# A nanobody against the helical face of L-rhamnose mutarotase

This site on L-rhamnose mutarotase from Actinomycetes mixes aromatic and aliphatic side chains with glutamines and carboxylates, across helices and an adjoining strand and loop. A binder has to cover the greasy parts without leaving polar groups stripped of water and short of partners.

Target sequence: MRIALHSEIRDGAIDDYRSAHVRIPDALAATFARIGIRDWTIWRSGHRLFHLVDCEDWDAAVAALQDDPADHAWQADIGRFVEVFRDADGNEGTAPLEEVWDLRTQVS

Starting nanobody: QLQLVESGGGLVQAGGSLRLSCTASGSADLMGWFRQGPGKEREFVAYIAIKGGTTYYADSVKGRFTISRDNAKNTLYLQMNSLKSEDTAVYYCAANNRSRLWAWVWGKGTRVTVSS

Backbone model:
Amino acid sequence: MRIALHSEIRDGAIDDYRSAHVRIPDALAATFARIGIRDWTIWRSGHRLFHLVDCEDWDAAVAALQDDPADHAWQADIGRFVEVFRDADGNEGTAPLEEVWDLRTQVS
Amino acid sequence: QLQLVESGGGLVQAGGSLRLSCTASGSADLMGWFRQGPGKEREFVAYIAIKGGTTYYADSVKGRFTISRDNAKNTLYLQMNSLKSEDTAVYYCAANNRSRLWAWVWGKGTRVTVSS
């Protein structure tokens, strides 16, 4: 399944956020593979971040991260650079963005 | 809505001890302490995973600071021993849960000043 997320970088933290993502920790990348995250790309527009995640089951993956030591270390490392996640209505929340249209679904 | 209220900051002599407290008004999966010294960026101090109770410390505080939690009171503690002047900072309680991913909720901070 593909899901999209919107997050925002904390004011003044763009360079720190970019530096942290040059290479994420190998333990975290291994966790992503183990919990069914196949691919994850992040695009930046100013302080706004747009994520595309290809995964087996997003809700299960998020639940698995709650208990994962590599994710806890990652939160300690980069969480101070993240301002917020926003839902499809622009409110604070981590619900995936609304898929408005998908060519592959239309032509299948 | 997750809210955090810190207390316990103050002035203490080097080598002394201080205990910080943080009461949460909602559920969290991960709680921790960060600090910001004069002219410095906010840095990680310690965290505790609420499920399982696993703790982790920054190298600069290992062996001197102890993070703990009272689940019944939804209260996080930081016991700070053998304090040094470089520990002078505003200490922030922080919490996270699955509804926020990597976006922490922050308290207002409590000031700790370590005098020589």

Every structure and outcome here comes from computational prediction, and none from experiment. Numbering is sequential along each chain and follows no antibody scheme. Each mutant is made from the running best and compared with it.

## The third loop and the target's strand

A103L ranks far worse than the starting design. Binder Ala103 rests against target Val84, and with leucine there the complex has no reliable pose. The likely reading is that a methyl group fits beside this strand and a branched chain does not.

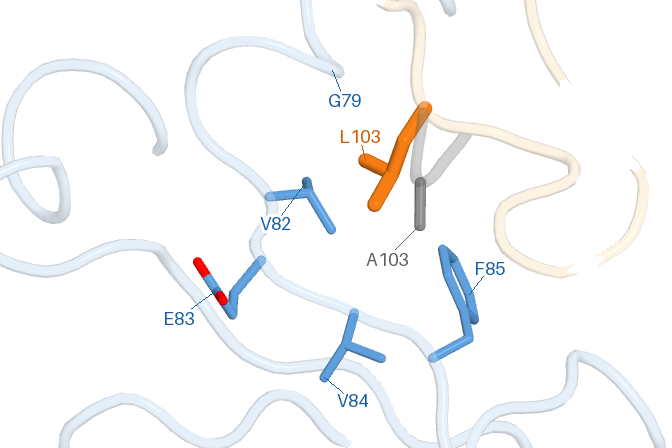
A103L near target Val82, Val84 and Phe85, with the old side chain gray, the new one orange and target residues blue. Only one of the repeated predictions is pictured each time, with dashes for its possible hydrogen bonds; some don't hold up in repeat predictions, and the text doesn't count them.

With L101I, predicted affinity decreases sharply. Binder Leu101 lies against target Val62, Phe85 and Thr94, whereas the mutant cannot be placed with confidence. Isoleucine is just as greasy but branches nearer the backbone, which suggests that shape matters.

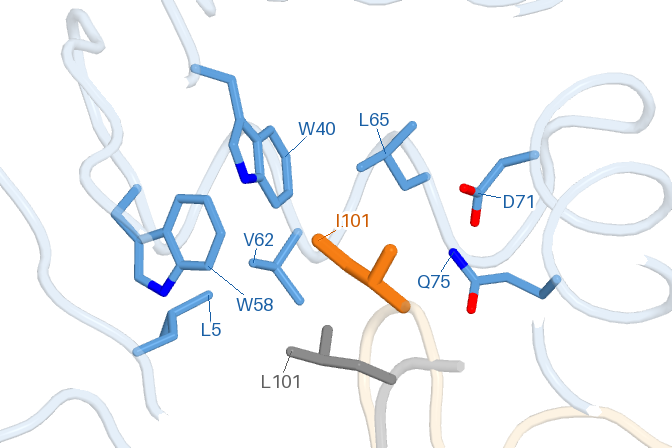
L101I with target Trp40, Trp58, Val62 and Leu65.

## The rim around target Gln66, Asp67 and His72

K51V greatly reduces predicted binding. Binder Lys51 touches target Asp67 and forms a salt bridge with it. Valine has neither the charge nor the reach, which may contribute to the lack of a dependable docking.

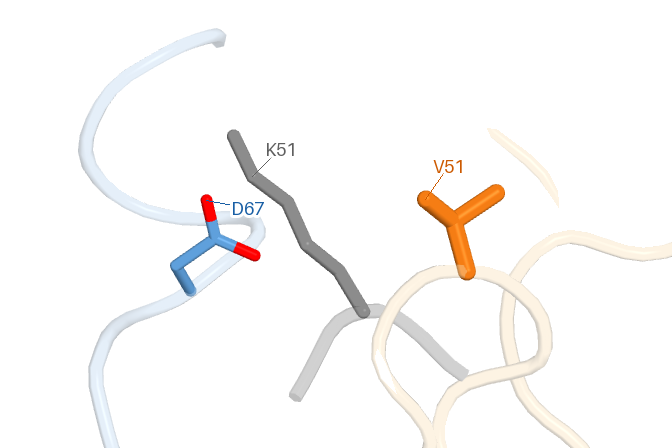
K51V beside target Asp67.

A49H makes the modelled interaction much weaker. Binder Ala49 only grazes target His72, and the histidine mutant has no convincing pose. An imidazole ring may need more room than that light contact implies.

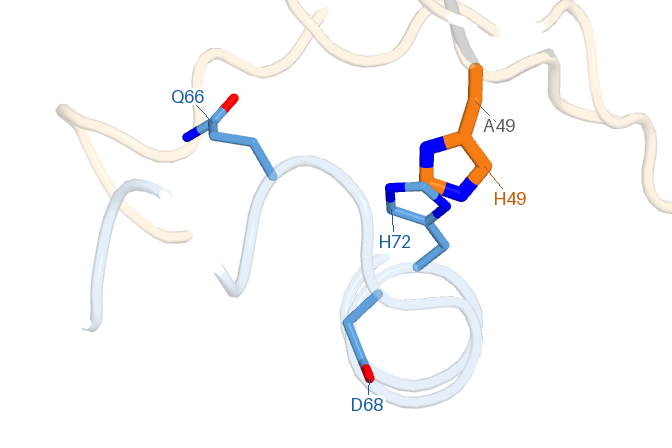
A49H, overlaid on the earlier pose, with target Gln66, Asp68 and His72.

D29H increases predicted affinity and becomes the running best. Both aspartate and histidine at binder position 29 lean on target Gln66, so the contacts do not explain the gain. Removing a negative charge near an acidic stretch of the target is one possibility.

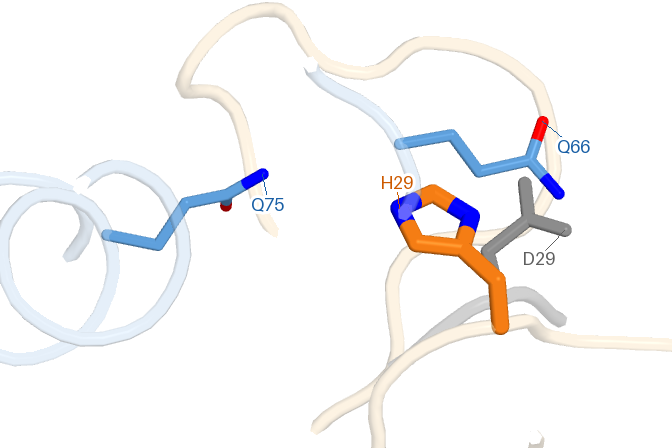
D29H with target Gln66 and Gln75.

## The helix bearing target Gln75 and Ala76

N96S ranks better and is carried forward with D29H. Binder Asn96 hydrogen-bonds to target Gln75, which serine scarcely reaches, but hydrogen bonds involving backbone appear elsewhere: binder Arg98 to target Thr94, binder Arg100 to target Glu83, and binder Trp102 to target Gln75. The smaller residue seems to let the third loop settle more closely, repaying the lost bond.

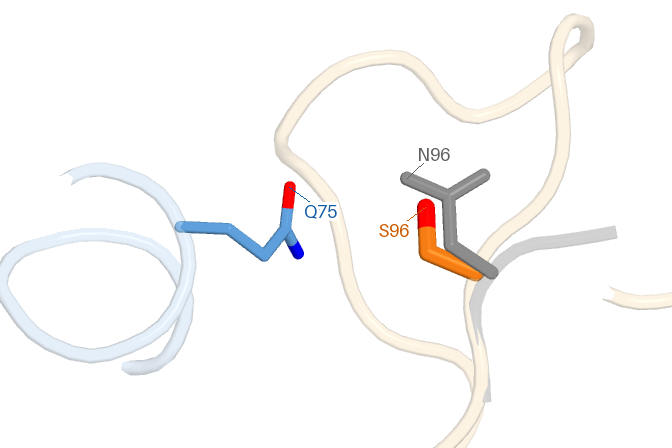
N96S beside target Gln75.

Predicted binding is much reduced by W104Y. Binder Trp104 covers target Gln75 and Gly79 and hydrogen-bonds to the Gln75 backbone; with tyrosine, the docking becomes uncertain. A phenol can also donate a hydrogen bond, but probably cannot match the indole's bonding geometry and breadth together.

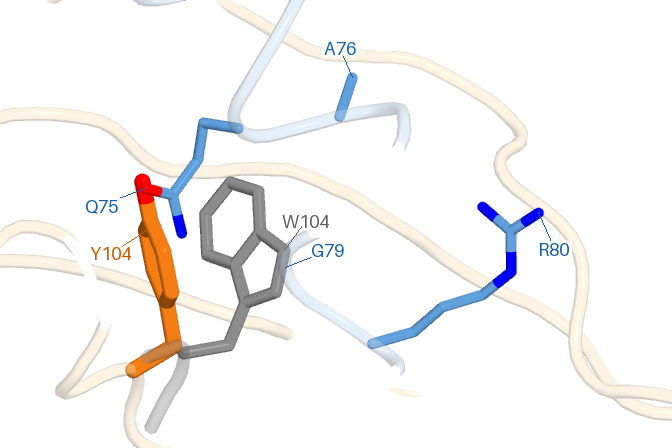
W104Y, overlaid on the earlier pose, with target Gln75, Ala76, Gly79 and Arg80.

Y47F ranks far worse. Binder Tyr47 spans target His72, Ala73 and Ala76, while phenylalanine keeps only Ala76. Binder Tyr56 now touches and hydrogen-bonds to His72, but binder Arg100 and Trp104 lose their bonds to the target backbone. Such distant effects suggest that the hydroxyl helps set how the whole nanobody sits.

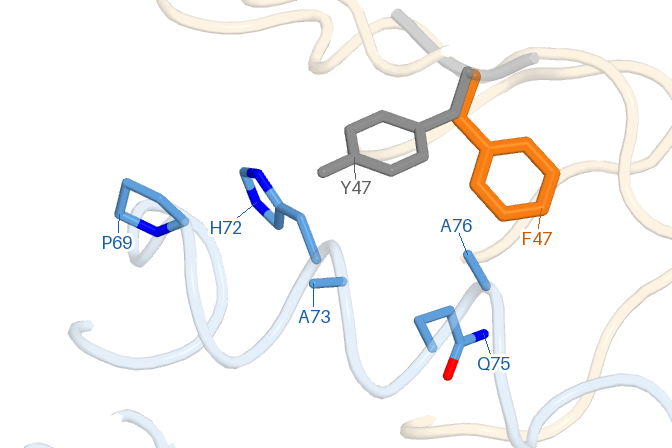
Y47F with target His72, Ala73 and Ala76.

The modelled interaction also gets much weaker with Y47W. Of the tyrosine's target partners, tryptophan retains only His72. Aromatic character alone is apparently insufficient, since neither replacement lies along the helix as tyrosine does.

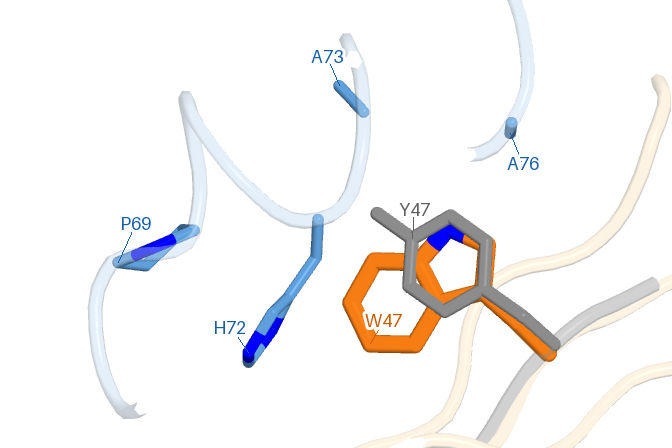
Y47W with target Pro69, His72, Ala73 and Ala76.

## Polar positions in the second and third loops

K51R leaves predicted binding essentially unchanged, and the running best keeps its lysine. Arginine preserves the salt bridge to target Asp67, consistent with either long, positive side chain serving here.

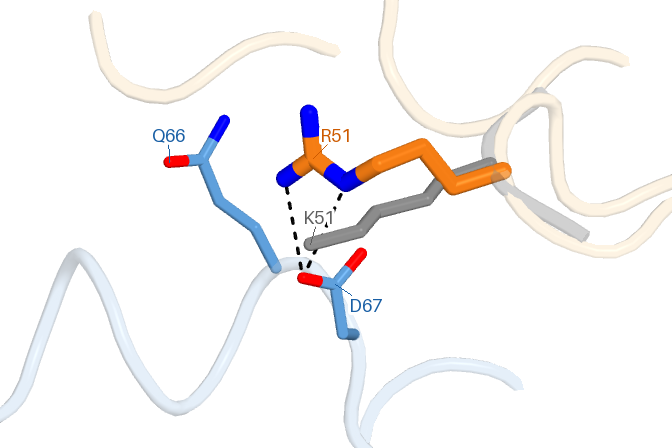
K51R with target Gln66 and Asp67.

S96D brings a large decrease in predicted affinity. Binder Ser96 just brushes target Gln75, and the aspartate mutant finds no trustworthy placement. Aspartate restores roughly the bulk of asparagine and adds a charge that may be costly to shield from water.

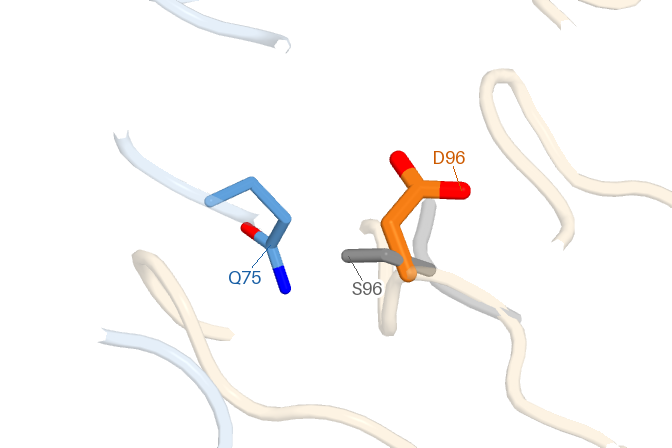
S96D, overlaid on the earlier pose, beside target Gln75.

K51I ranks worse. The salt bridge to target Asp67 gives way to a glancing contact. Together with the valine and arginine mutants, this points to a preference for positive charge, though it leaves open why isoleucine costs less than valine did in the starting design.

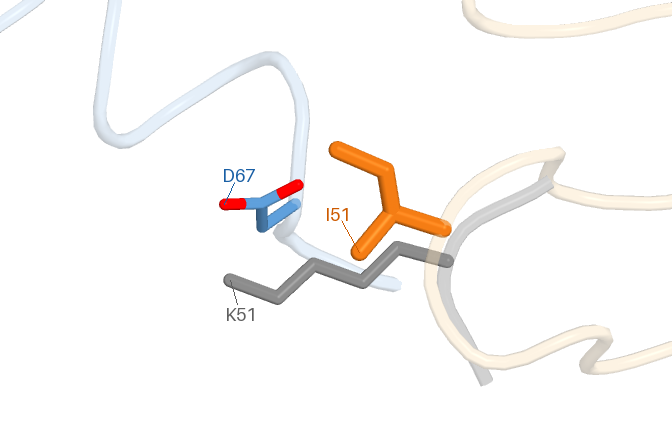
K51I beside target Asp67.

R100E weakens the modelled interaction greatly. Binder Arg100 pairs with target Glu92 and hydrogen-bonds to the backbone of target Glu83. Glutamate yields no reliable complex, plausibly because it replaces attraction with repulsion and removes a hydrogen-bond donor.

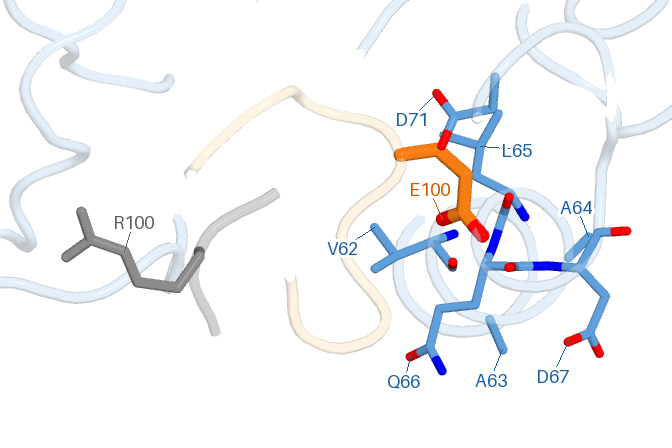
R100E, overlaid on the earlier pose, with target Val62, Gln66, Asp67 and Asp71.

## The surface from target Val62 to Gln75

With L30Y, predicted binding is strongly reduced. Binder Leu30 nestles against target His72 and Gln75, but the mutant's position on the target is unresolved. A longer, rigid ring probably crowds this helix.

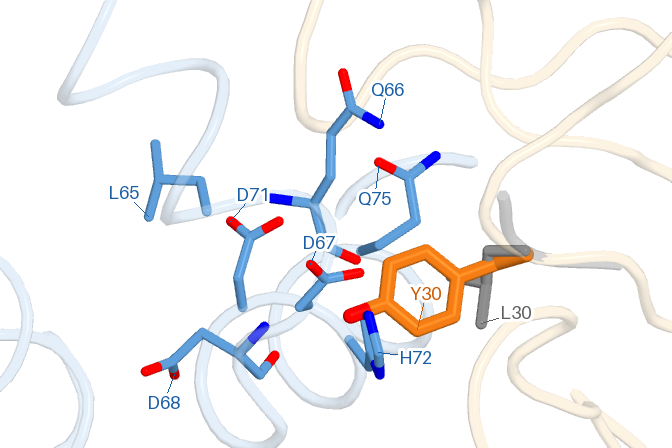
L30Y, overlaid on the earlier pose, with target Gln66, Asp71, His72 and Gln75.

R98G ranks far below the running best. Binder Arg98 stretches over target Val62 and Gln66, hydrogen-bonds to the backbone of target Asp59, and makes a backbone bond with target Thr94. Glycine removes the side chain and may loosen the loop, and either could account for the absence of a credible pose.

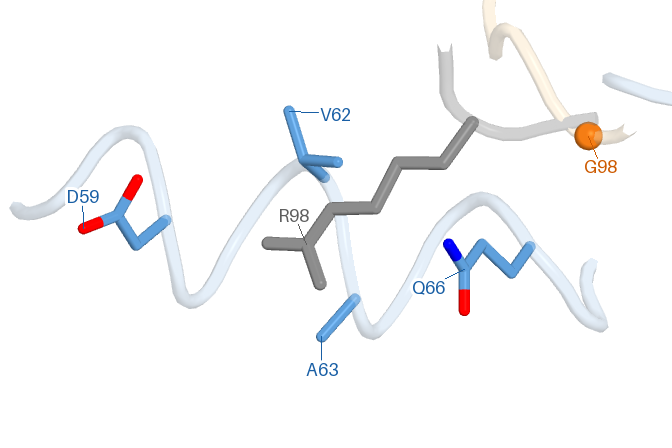
R98G with target Asp59, Val62, Ala63 and Gln66.

Predicted affinity decreases steeply with S96Q. Glutamine touches target Gln75 and restores a hydrogen bond to it, but binder Leu30 loses its contact with that residue. Binder Trp102 also gives up target Phe32 and Trp74 while picking up Leu65. The longer side chain appears to buy its hydrogen bond at the expense of its neighbours' packing.

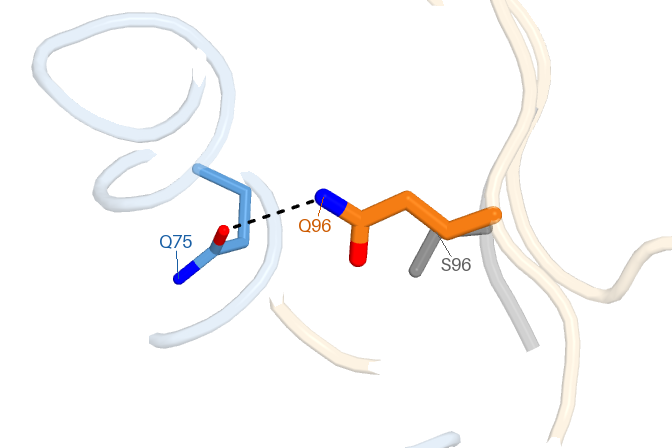
S96Q beside target Gln75.

L101Q makes the modelled interaction far weaker. In the running best, binder Leu101 sits against target Phe85 and Thr94, and glutamine leaves the binding mode undefined. An amide presumably suits this largely nonpolar contact poorly; with the isoleucine result, it suggests that both greasiness and shape count.

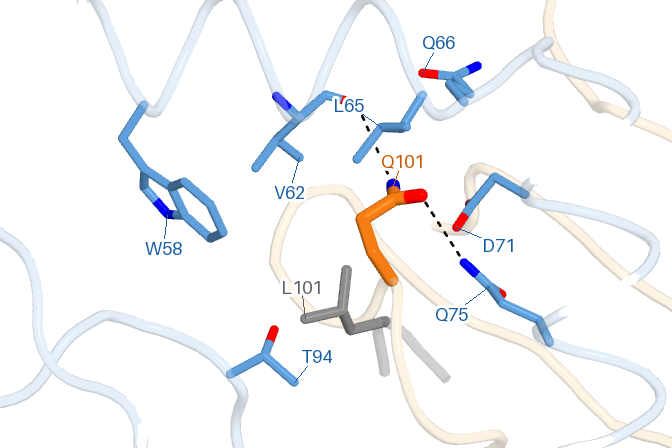
L101Q with target Trp58, Val62, Leu65 and Thr94.

## The whole interface

The best design overall is D29H/N96S. It ranks far better than the starting nanobody, and its interface is predicted with confidence.

Final sequence: QLQLVESGGGLVQAGGSLRLSCTASGSAHLMGWFRQGPGKEREFVAYIAIKGGTTYYADSVKGRFTISRDNAKNTLYLQMNSLKSEDTAVYYCAASNRSRLWAWVWGKGTRVTVSS

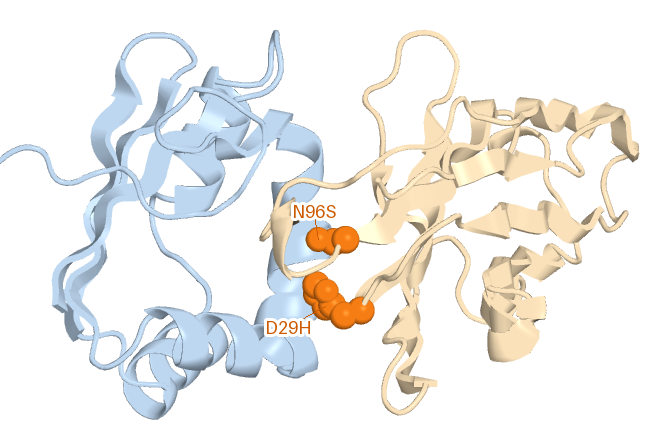
The final complex, with the target pale blue, the binder pale orange and the D29H/N96S side chains as orange spheres.

The predictions favor a closely fitted third loop. Binder Trp102, never itself changed, lies among target Phe32, Trp40, Trp74 and Ile78 and hydrogen-bonds to target Asp71. Around it, the binder fares best with leucine at 101, a small alanine at 103, and arginines at 98 and 100 to reach the target's backbone and, from 100, its Glu92. At binder position 96, a small, neutral serine is preferred over amides that bond directly to target Gln75.

Along the helices, the predictions favor binder Leu30, Tyr47 with its hydroxyl, and Trp104 with its indole. At the rim they prefer histidine to aspartate at binder position 29, and lysine or arginine at 51 opposite target Asp67. On the binder they argue against extra bulk at 30, 49, 96 and 103, negative charge at 96 or 100, glycine at 98 and aliphatic replacements at 51. Even the conservative changes tried at 47, 101 and 104 are strongly disfavored.